# Shaping a minibinder against a Bacillaceae HMA domain-containing protein

A tryptophan, its broad indole ring carried on a loop, was the most distinctive residue of the binding site on this target, an HMA domain-containing protein from Bacillaceae. Around it lay a methionine on another loop and several acidic side chains on helices.

Target sequence: MQEKIFKISNLHSDEDARKLTGAMLDVWGISQAEASTQHKTVTIKFDERMSSQEDFKQAVREAGFDLISE

Starting design, a minibinder of 77 residues: SMEREALVARTRALIGEIEELLKEVQDPGELDRSQEIFEEMKKNVAAFATAEQAEKVLRKGSFLRRRVLRAIREGRQ

Structure prediction before any mutation:
């Protein structure tokens, strides 16, 4: 089980946070997801055997949000 | 319940669809990861206790289907 933080450019409201966390939790292998509108981040805990960064990127984009490269 | 049974039926249909799509994944690494997720999905279908659990697995299975489609598309490039 690993943890990762993603920065999100268009994460503005509590509704955005709920939508994003819901989308992340629909990915197999993600056990926890928390979004912060204050920090413009989503933090996930995940099983690396069942999910990858491309899956996370896909889920974020499908929910209507944009990742910021680190 | 009848709603739970309907959701189980929809999920089993989705499993059949994913199984066929997996045959088209060309990249061995993507196939292996998708197959492992697919096996976990199938275990969860057998274990449904409530309509809420069935809905969750159906949503997660739908994401898996889209993930497999991505792997197929990327393998063709």
């Amino acid at each position: 089980m690993q943890e990762k933080i993603f920065k999100i450019s268009n994460l503005h409201s509590d509704e955005d946070a709920r939508k994003l966390t819901g989308a992340m939790l629909d990915v197999w292998g993600i056990s926890q997801a928390e979004a912060s509108t204050q920090h413009k981040t989503v933090t996930i805990k995940f099983d690396e055997r069942m999910s990858s960064q491309e899956d996370f990127k896909q889920a974020v984009r499908e929910a209507g949000f944009d990742l910021i490269s680190e | 319940s009848m709603e739970r049974e309907a959701l189980v039926a929809r999920t089993r249909a989705l499993i059949g669809e994913i199984e066929e799509l997996l045959k088209e994944v060309q990249d061995p690494g993507e196939l292996d990861r998708s197959q492992e997720i697919f096996e976990e999905m199938k275990k969860n279908v057998a274990a449904f206790a409530t309509a809420e659990q069935a809905e969750k697995v159906l949503r997660k299975g739908s994401f898996l289907r889209r993930r497999v489609l991505r792997a197929i598309r990327e393998g063709r490039q």

All structures and outcomes described here were computed predictions about the interface, and none was measured.

At the start, the binder's second helix lay against target Trp28 and Met50. Its third helix also reached Trp28 and set arginines opposite target Asp26, Asp55 and Glu62. Each variant was made from, and compared with, the best design so far, called the working design.

## 1. Arginine 59 to lysine

Judged against the working design, arginine 59 to lysine conferred greatly diminished predicted binding. Arg59, on the binder's third helix, had rested against target Asp26 and formed a salt bridge with it, whereas the variant could not be placed reliably on the target. Lysine keeps the positive charge, so arginine's longer reach or its flat, hydrogen-bonding guanidinium group may have mattered. The edit was dropped.

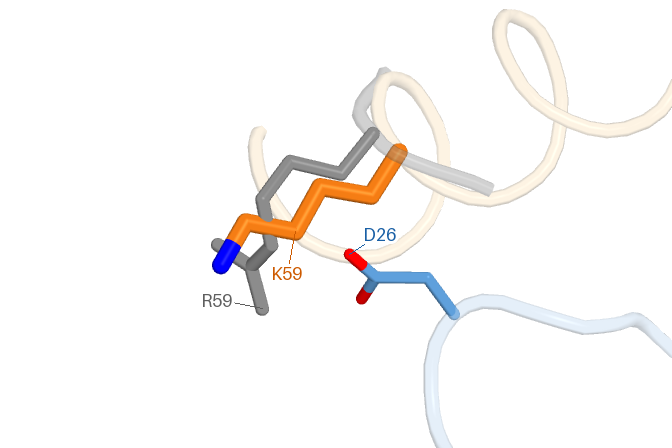
Arginine 59 to lysine, overlaid on the earlier pose, with the old side chain in gray, the new one in orange and target Asp26 in blue. Here and below, any dashes link polar atoms that lie close in one sampled model; the discussion ignores those that don't recur across predictions.

## 2. Phenylalanine 63 to tyrosine and arginine 67 to glutamate

With phenylalanine 63 to tyrosine and arginine 67 to glutamate, the binder was predicted to hold the target far less firmly. On the third helix, Phe63 had nestled among target Val27, Asp55, Gln58 and Ala59, while binder Arg67 paired with that same aspartate. No dependable complex emerged, and neither edit was kept. Glutamate may have repelled Asp55, or the tyrosine hydroxyl may have fitted poorly, but their effects could not be separated.

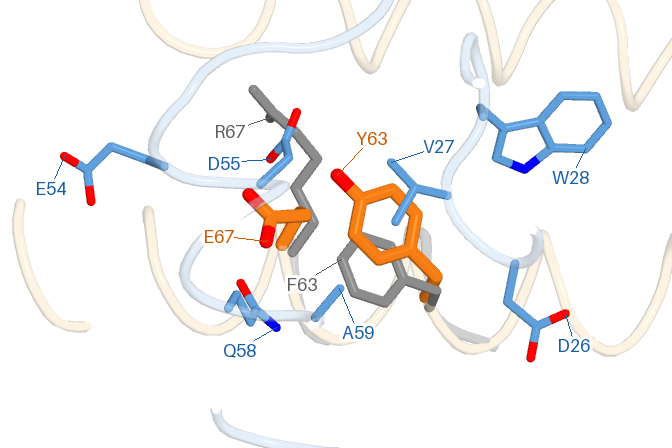
Phenylalanine 63 to tyrosine and arginine 67 to glutamate, overlaid on the earlier pose near target Val27, Asp55, Gln58 and Ala59.

## 3. Isoleucine 37 to phenylalanine and asparagine 44 to tryptophan

Changing isoleucine 37 to phenylalanine and asparagine 44 to tryptophan hurt modelled binding badly. Both original residues had touched target Trp28 from the second helix, and Ile37 also met target Met50. The variant had no convincing bound arrangement and was set aside. Either large ring could have crowded the target's indole.

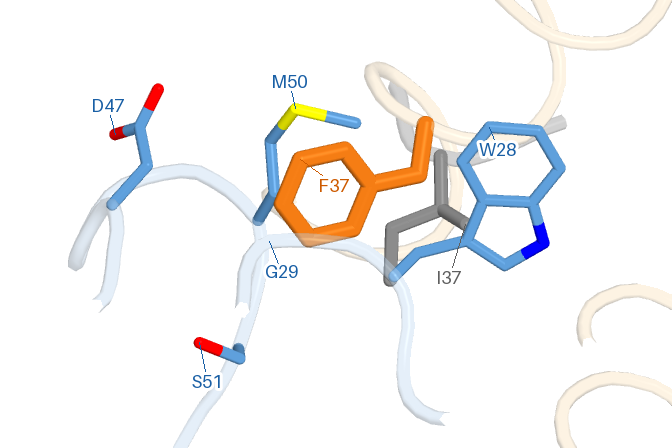
Isoleucine 37 to phenylalanine, overlaid on the earlier pose near target Trp28, Gly29, Asp47, Met50 and Ser51.

## 4. Glutamate 36 to isoleucine

Predicted affinity for the glutamate 36 to isoleucine variant went up. Glu36, on the second helix, had only grazed target Arg49, and isoleucine brushed target Met50 as well. A turn away, binder Arg33 newly settled against target Met50 and Ser51. A nonpolar side chain plausibly suited the methionine and helped the helix sit against this loop. Ile36 entered the working design.

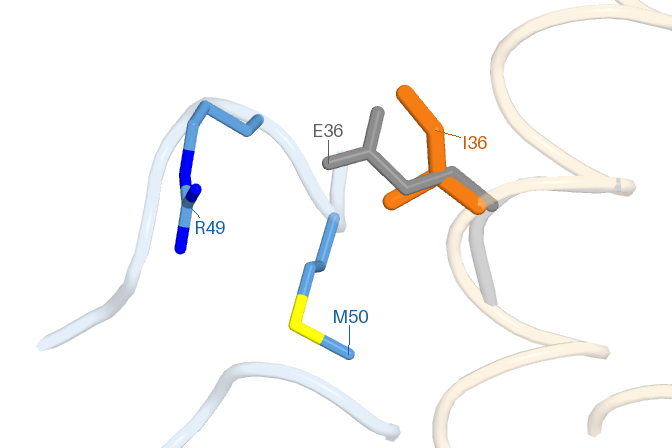
Glutamate 36 to isoleucine, beside target Arg49 and Met50.

## 5. Isoleucine 37 to serine

Compared with the working design, isoleucine 37 to serine gave much weaker computed binding. Isoleucine had supplied a branched hydrocarbon surface to target Trp28 and Met50, and with serine the binder's placement became uncertain. In this sequence, apparently, nothing made up for the lost nonpolar contact. Ile37 stayed.

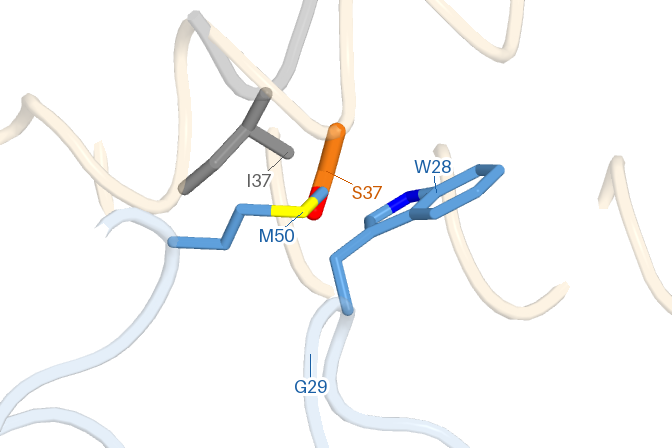
Isoleucine 37 to serine, overlaid on the earlier pose near target Trp28, Gly29 and Met50.

## 6. Asparagine 44 to histidine

With asparagine 44 to histidine, the modelled binder held the target about as firmly. Histidine lay against target Trp28 just as asparagine had, suggesting that a modest polar ring fitted here without adding much. The working design kept Asn44.

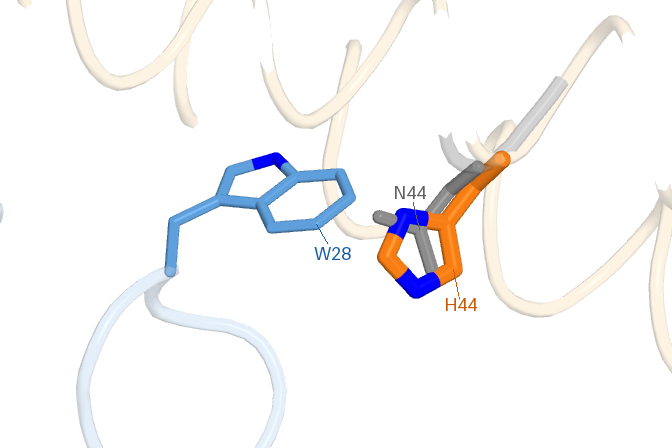
Asparagine 44 to histidine, beside target Trp28.

## 7. Phenylalanine 63 to aspartate

The phenylalanine 63 to aspartate change severely hurt predicted binding. The ring had spanned from target Val27 to the helix bearing Asp55, Gln58 and Ala59, and without it no trustworthy binding mode appeared. Aspartate probably cost both that broad contact and charge compatibility, since it brought a carboxylate to an acidic surface. Phe63 was retained.

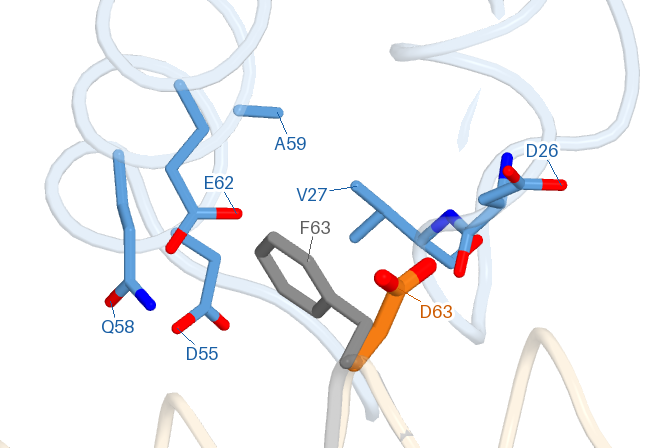
Phenylalanine 63 to aspartate, overlaid on the earlier pose near target Asp26, Val27, Asp55, Gln58, Ala59 and Glu62.

## 8. Arginine 66 to histidine

Predicted affinity for the arginine 66 to histidine variant went down sharply. Arg66 had reached from the third helix to form a salt bridge with target Glu62, while the variant's position on the target was unresolved. Histidine is shorter and mostly uncharged at neutral pH, so it likely could not sustain that pairing. The edit was discarded.

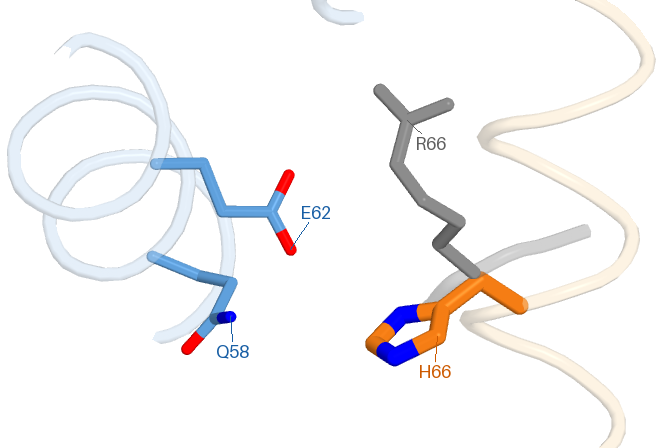
Arginine 66 to histidine, with target Gln58 and Glu62.

## 9. Arginine 67 to valine

Judged against the working design, arginine 67 to valine conferred improved binding in the prediction. Valine gave up the salt bridge to target Asp55 but still touched that residue. Meanwhile, binder Arg33 gained its own salt bridge to Asp55 and a hydrogen bond to the backbone of target Met50. The smaller side chain may have made room for a better placed arginine, a reminder to look beyond the edited position. Val67 was carried forward with Ile36.

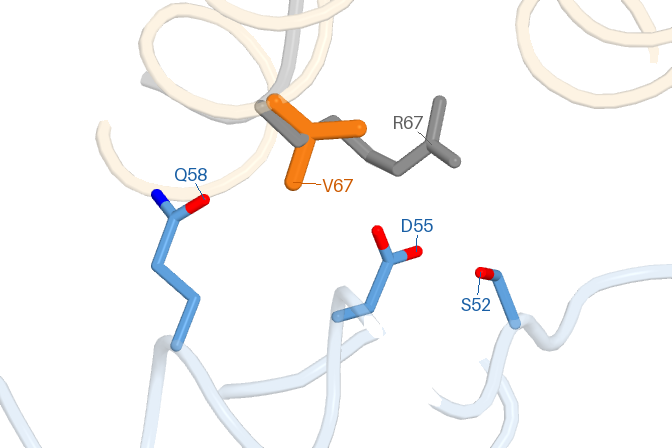
Arginine 67 to valine, near target Ser52, Asp55 and Gln58.

## 10. Glutamate 40 to tyrosine

With glutamate 40 to tyrosine, the binder was expected to hold the target much less firmly. Glu40, on the second helix, had lain against target Trp28 and Met50, as a charged residue can through its methylene groups. The variant yielded no reliable complex, perhaps because a rigid ring was too bulky for that space. Glu40 remained.

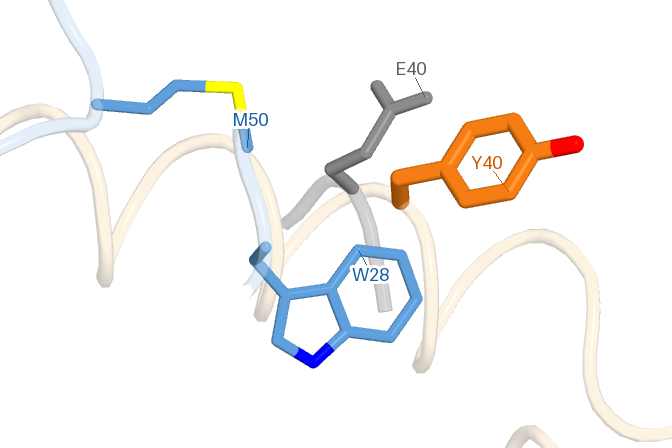
Glutamate 40 to tyrosine, overlaid on the earlier pose near target Trp28 and Met50.

## 11. Isoleucine 37 to serine, alongside Val67

The isoleucine 37 to serine change, now made in the design carrying Val67, again hurt computed binding greatly. Where isoleucine had fitted against target Trp28 and Met50, serine left the binder without a well-defined seat. Val67 evidently did not offset the loss, and the edit was not adopted.

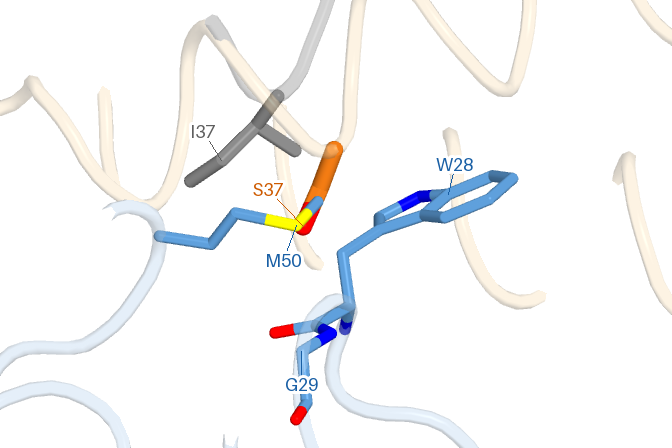
Isoleucine 37 to serine, superimposed on the earlier pose with target Trp28, Gly29 and Met50.

## 12. Isoleucine 37 to serine and asparagine 44 to histidine

Predicted affinity for the variant combining isoleucine 37 to serine and asparagine 44 to histidine went down steeply. Both positions had contacted target Trp28, but the new contacts could not be assigned with confidence. Serine alone had been very damaging in this design and histidine alone about neutral in an earlier one, so serine was the likelier cause. Both edits were left behind.

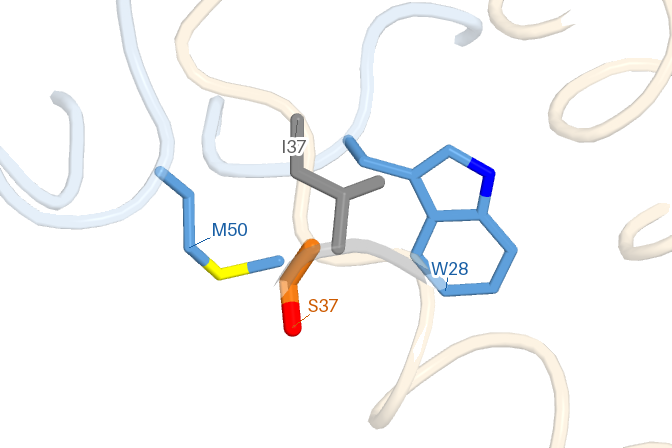
Isoleucine 37 to serine, overlaid on the earlier pose beside target Trp28 and Met50.

## 13. Aspartate 32 to alanine and isoleucine 37 to serine

Set against the working design, aspartate 32 to alanine together with isoleucine 37 to serine conferred improved predicted binding. Asp32, on the second helix, had made no lasting contact, and alanine only skimmed target Arg49. Ser37 still touched target Trp28, and exchanged isoleucine's packing against target Met50 for a hydrogen bond to that residue's backbone.

Neighbouring contacts shifted too. Binder Arg33 and Ile36 came to rest on target Arg49, while Arg33 lost its hydrogen bond to target Met50 and its salt bridge to target Asp55. Binder Glu30 came close to the like-charged Asp55.

Serine alone had fared very poorly in the same working design, so Ala32 made the difference in accommodating it. Alanine may have steadied the helix or helped by removing negative charge, although it was never tested alone. Both edits joined the working design.

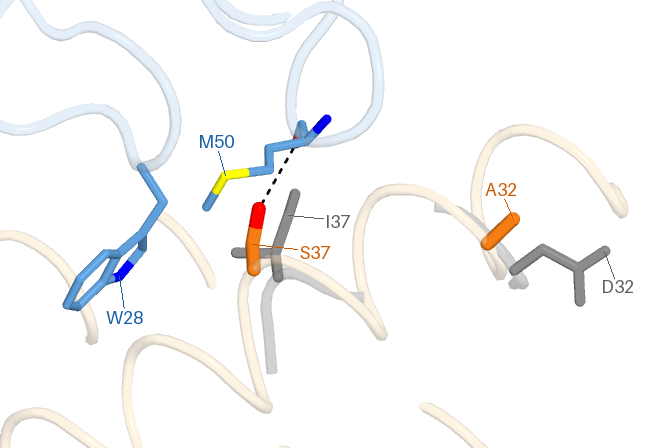
Isoleucine 37 to serine and aspartate 32 to alanine, with target Trp28 and Met50.

## 14. Asparagine 44 to serine

With asparagine 44 to serine, the binder was predicted to hold the target roughly as firmly. The shorter side chain made only glancing contact with target Trp28, which suggested that close packing from this position contributed little. Asn44 stayed.

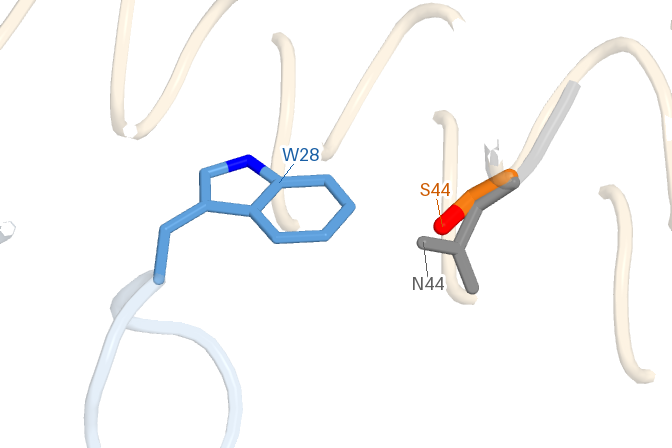
Asparagine 44 to serine, beside target Trp28.

## 15. Phenylalanine 48 to alanine

The phenylalanine 48 to alanine change helped modelled binding. This position lay in a binder loop and made no persistent contact with the target before or after, so the contacts did not explain the gain. Ala48 was carried forward.

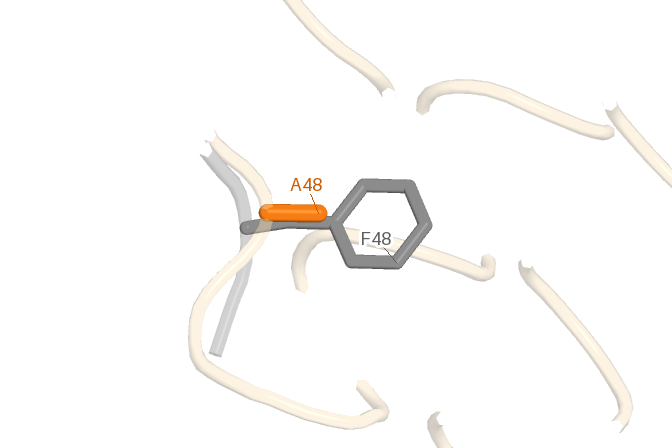
Phenylalanine 48 to alanine, with no target residue near enough to be drawn.

## 16. Methionine 41 to leucine and arginine 70 to tryptophan

Predicted affinity for the variant with methionine 41 to leucine and arginine 70 to tryptophan fell a long way. Met41 had leaned on target Trp28 from the second helix. Arg70, on the third, had formed a salt bridge with target Asp55 and hydrogen bonds to target Gln58 and the Glu54 backbone. No credible bound structure resulted. Tryptophan could hardly reproduce that polar network, but branched leucine might also have fitted poorly, so neither edit could be singled out. Neither was kept.

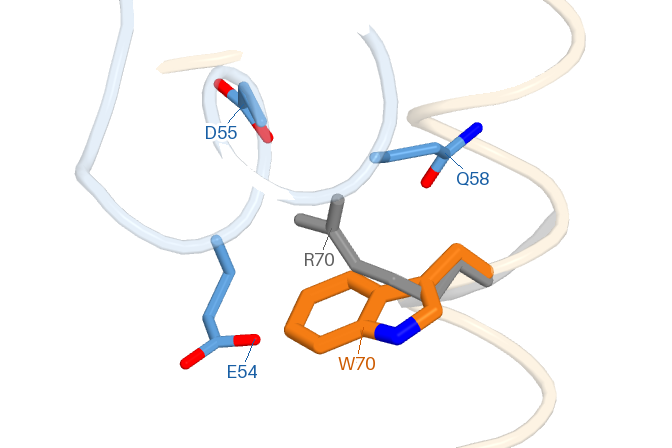
Arginine 70 to tryptophan, overlaid on the earlier pose near target Glu54, Asp55 and Gln58.

## 17. Valine 57 to glutamine

Judged against the working design, valine 57 to glutamine conferred greatly diminished computed binding. Val57 had met target Trp28 from the third helix, and the variant's placement was left in doubt. A longer, polar side chain may have disturbed the nonpolar surroundings of the indole or the binder's own packing. Val57 was retained.

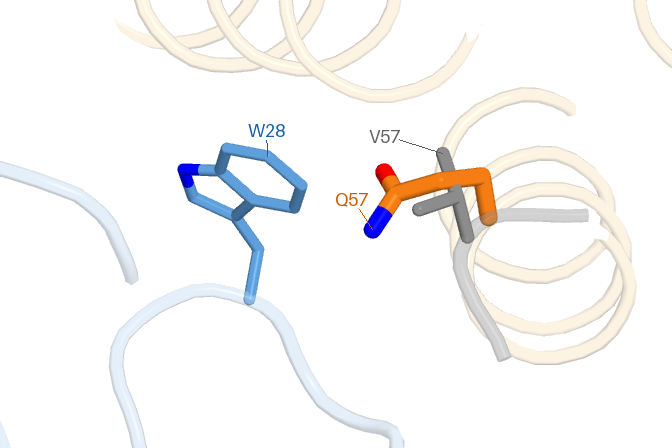
Valine 57 to glutamine, with target Trp28.

## The resulting design

The best design overall was variant 15, whose predicted binding was far better than that of the start. It carried Ala32, Ile36, Ser37, Ala48 and Val67, and its interface was modelled with confidence.

Final sequence: SMEREALVARTRALIGEIEELLKEVQDPGELARSQISFEEMKKNVAAAATAEQAEKVLRKGSFLRRVVLRAIREGRQ

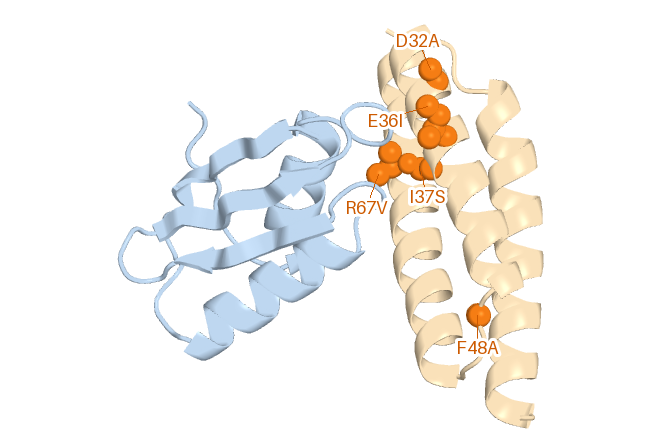
The whole final complex, with the target in pale blue, the binder in pale orange and the side chains that differ from the start as orange spheres.

## What this target wants from a binder

The predictions favored a close fit around target Trp28, provided by binder positions 37, 40, 41, 44, 57, 60 and 64, with Lys60 adding a backbone hydrogen bond. They preferred compact, nonpolar valine to glutamine at 57, and flexible glutamate to tyrosine at 40. Position 44 accepted asparagine, histidine or serine, but every variant that brought phenylalanine, tyrosine or tryptophan to 37, 40 or 44 fared much worse.

Beside target Arg49 and Met50, they favored nonpolar isoleucine at binder position 36. Position 37 was best left as isoleucine unless serine came with Ala32. Away from the interface, alanine was preferred to phenylalanine at 48.

Across the acidic part of the site, the predictions favored binder Phe63 lying between target Val27 and the neighbouring helix, flanked by arginines at 59, 66 and 70 that paired with target Asp26, Glu62 and Asp55 respectively. The evidence for Arg70 was less direct, as it was changed only in a paired edit. Position 67 did better with a small nonpolar side chain than with another arginine. The choices to avoid, by these predictions, were shorter substitutes for arginine at 59 and 66, and an acidic side chain at 63 or, less certainly, at 67.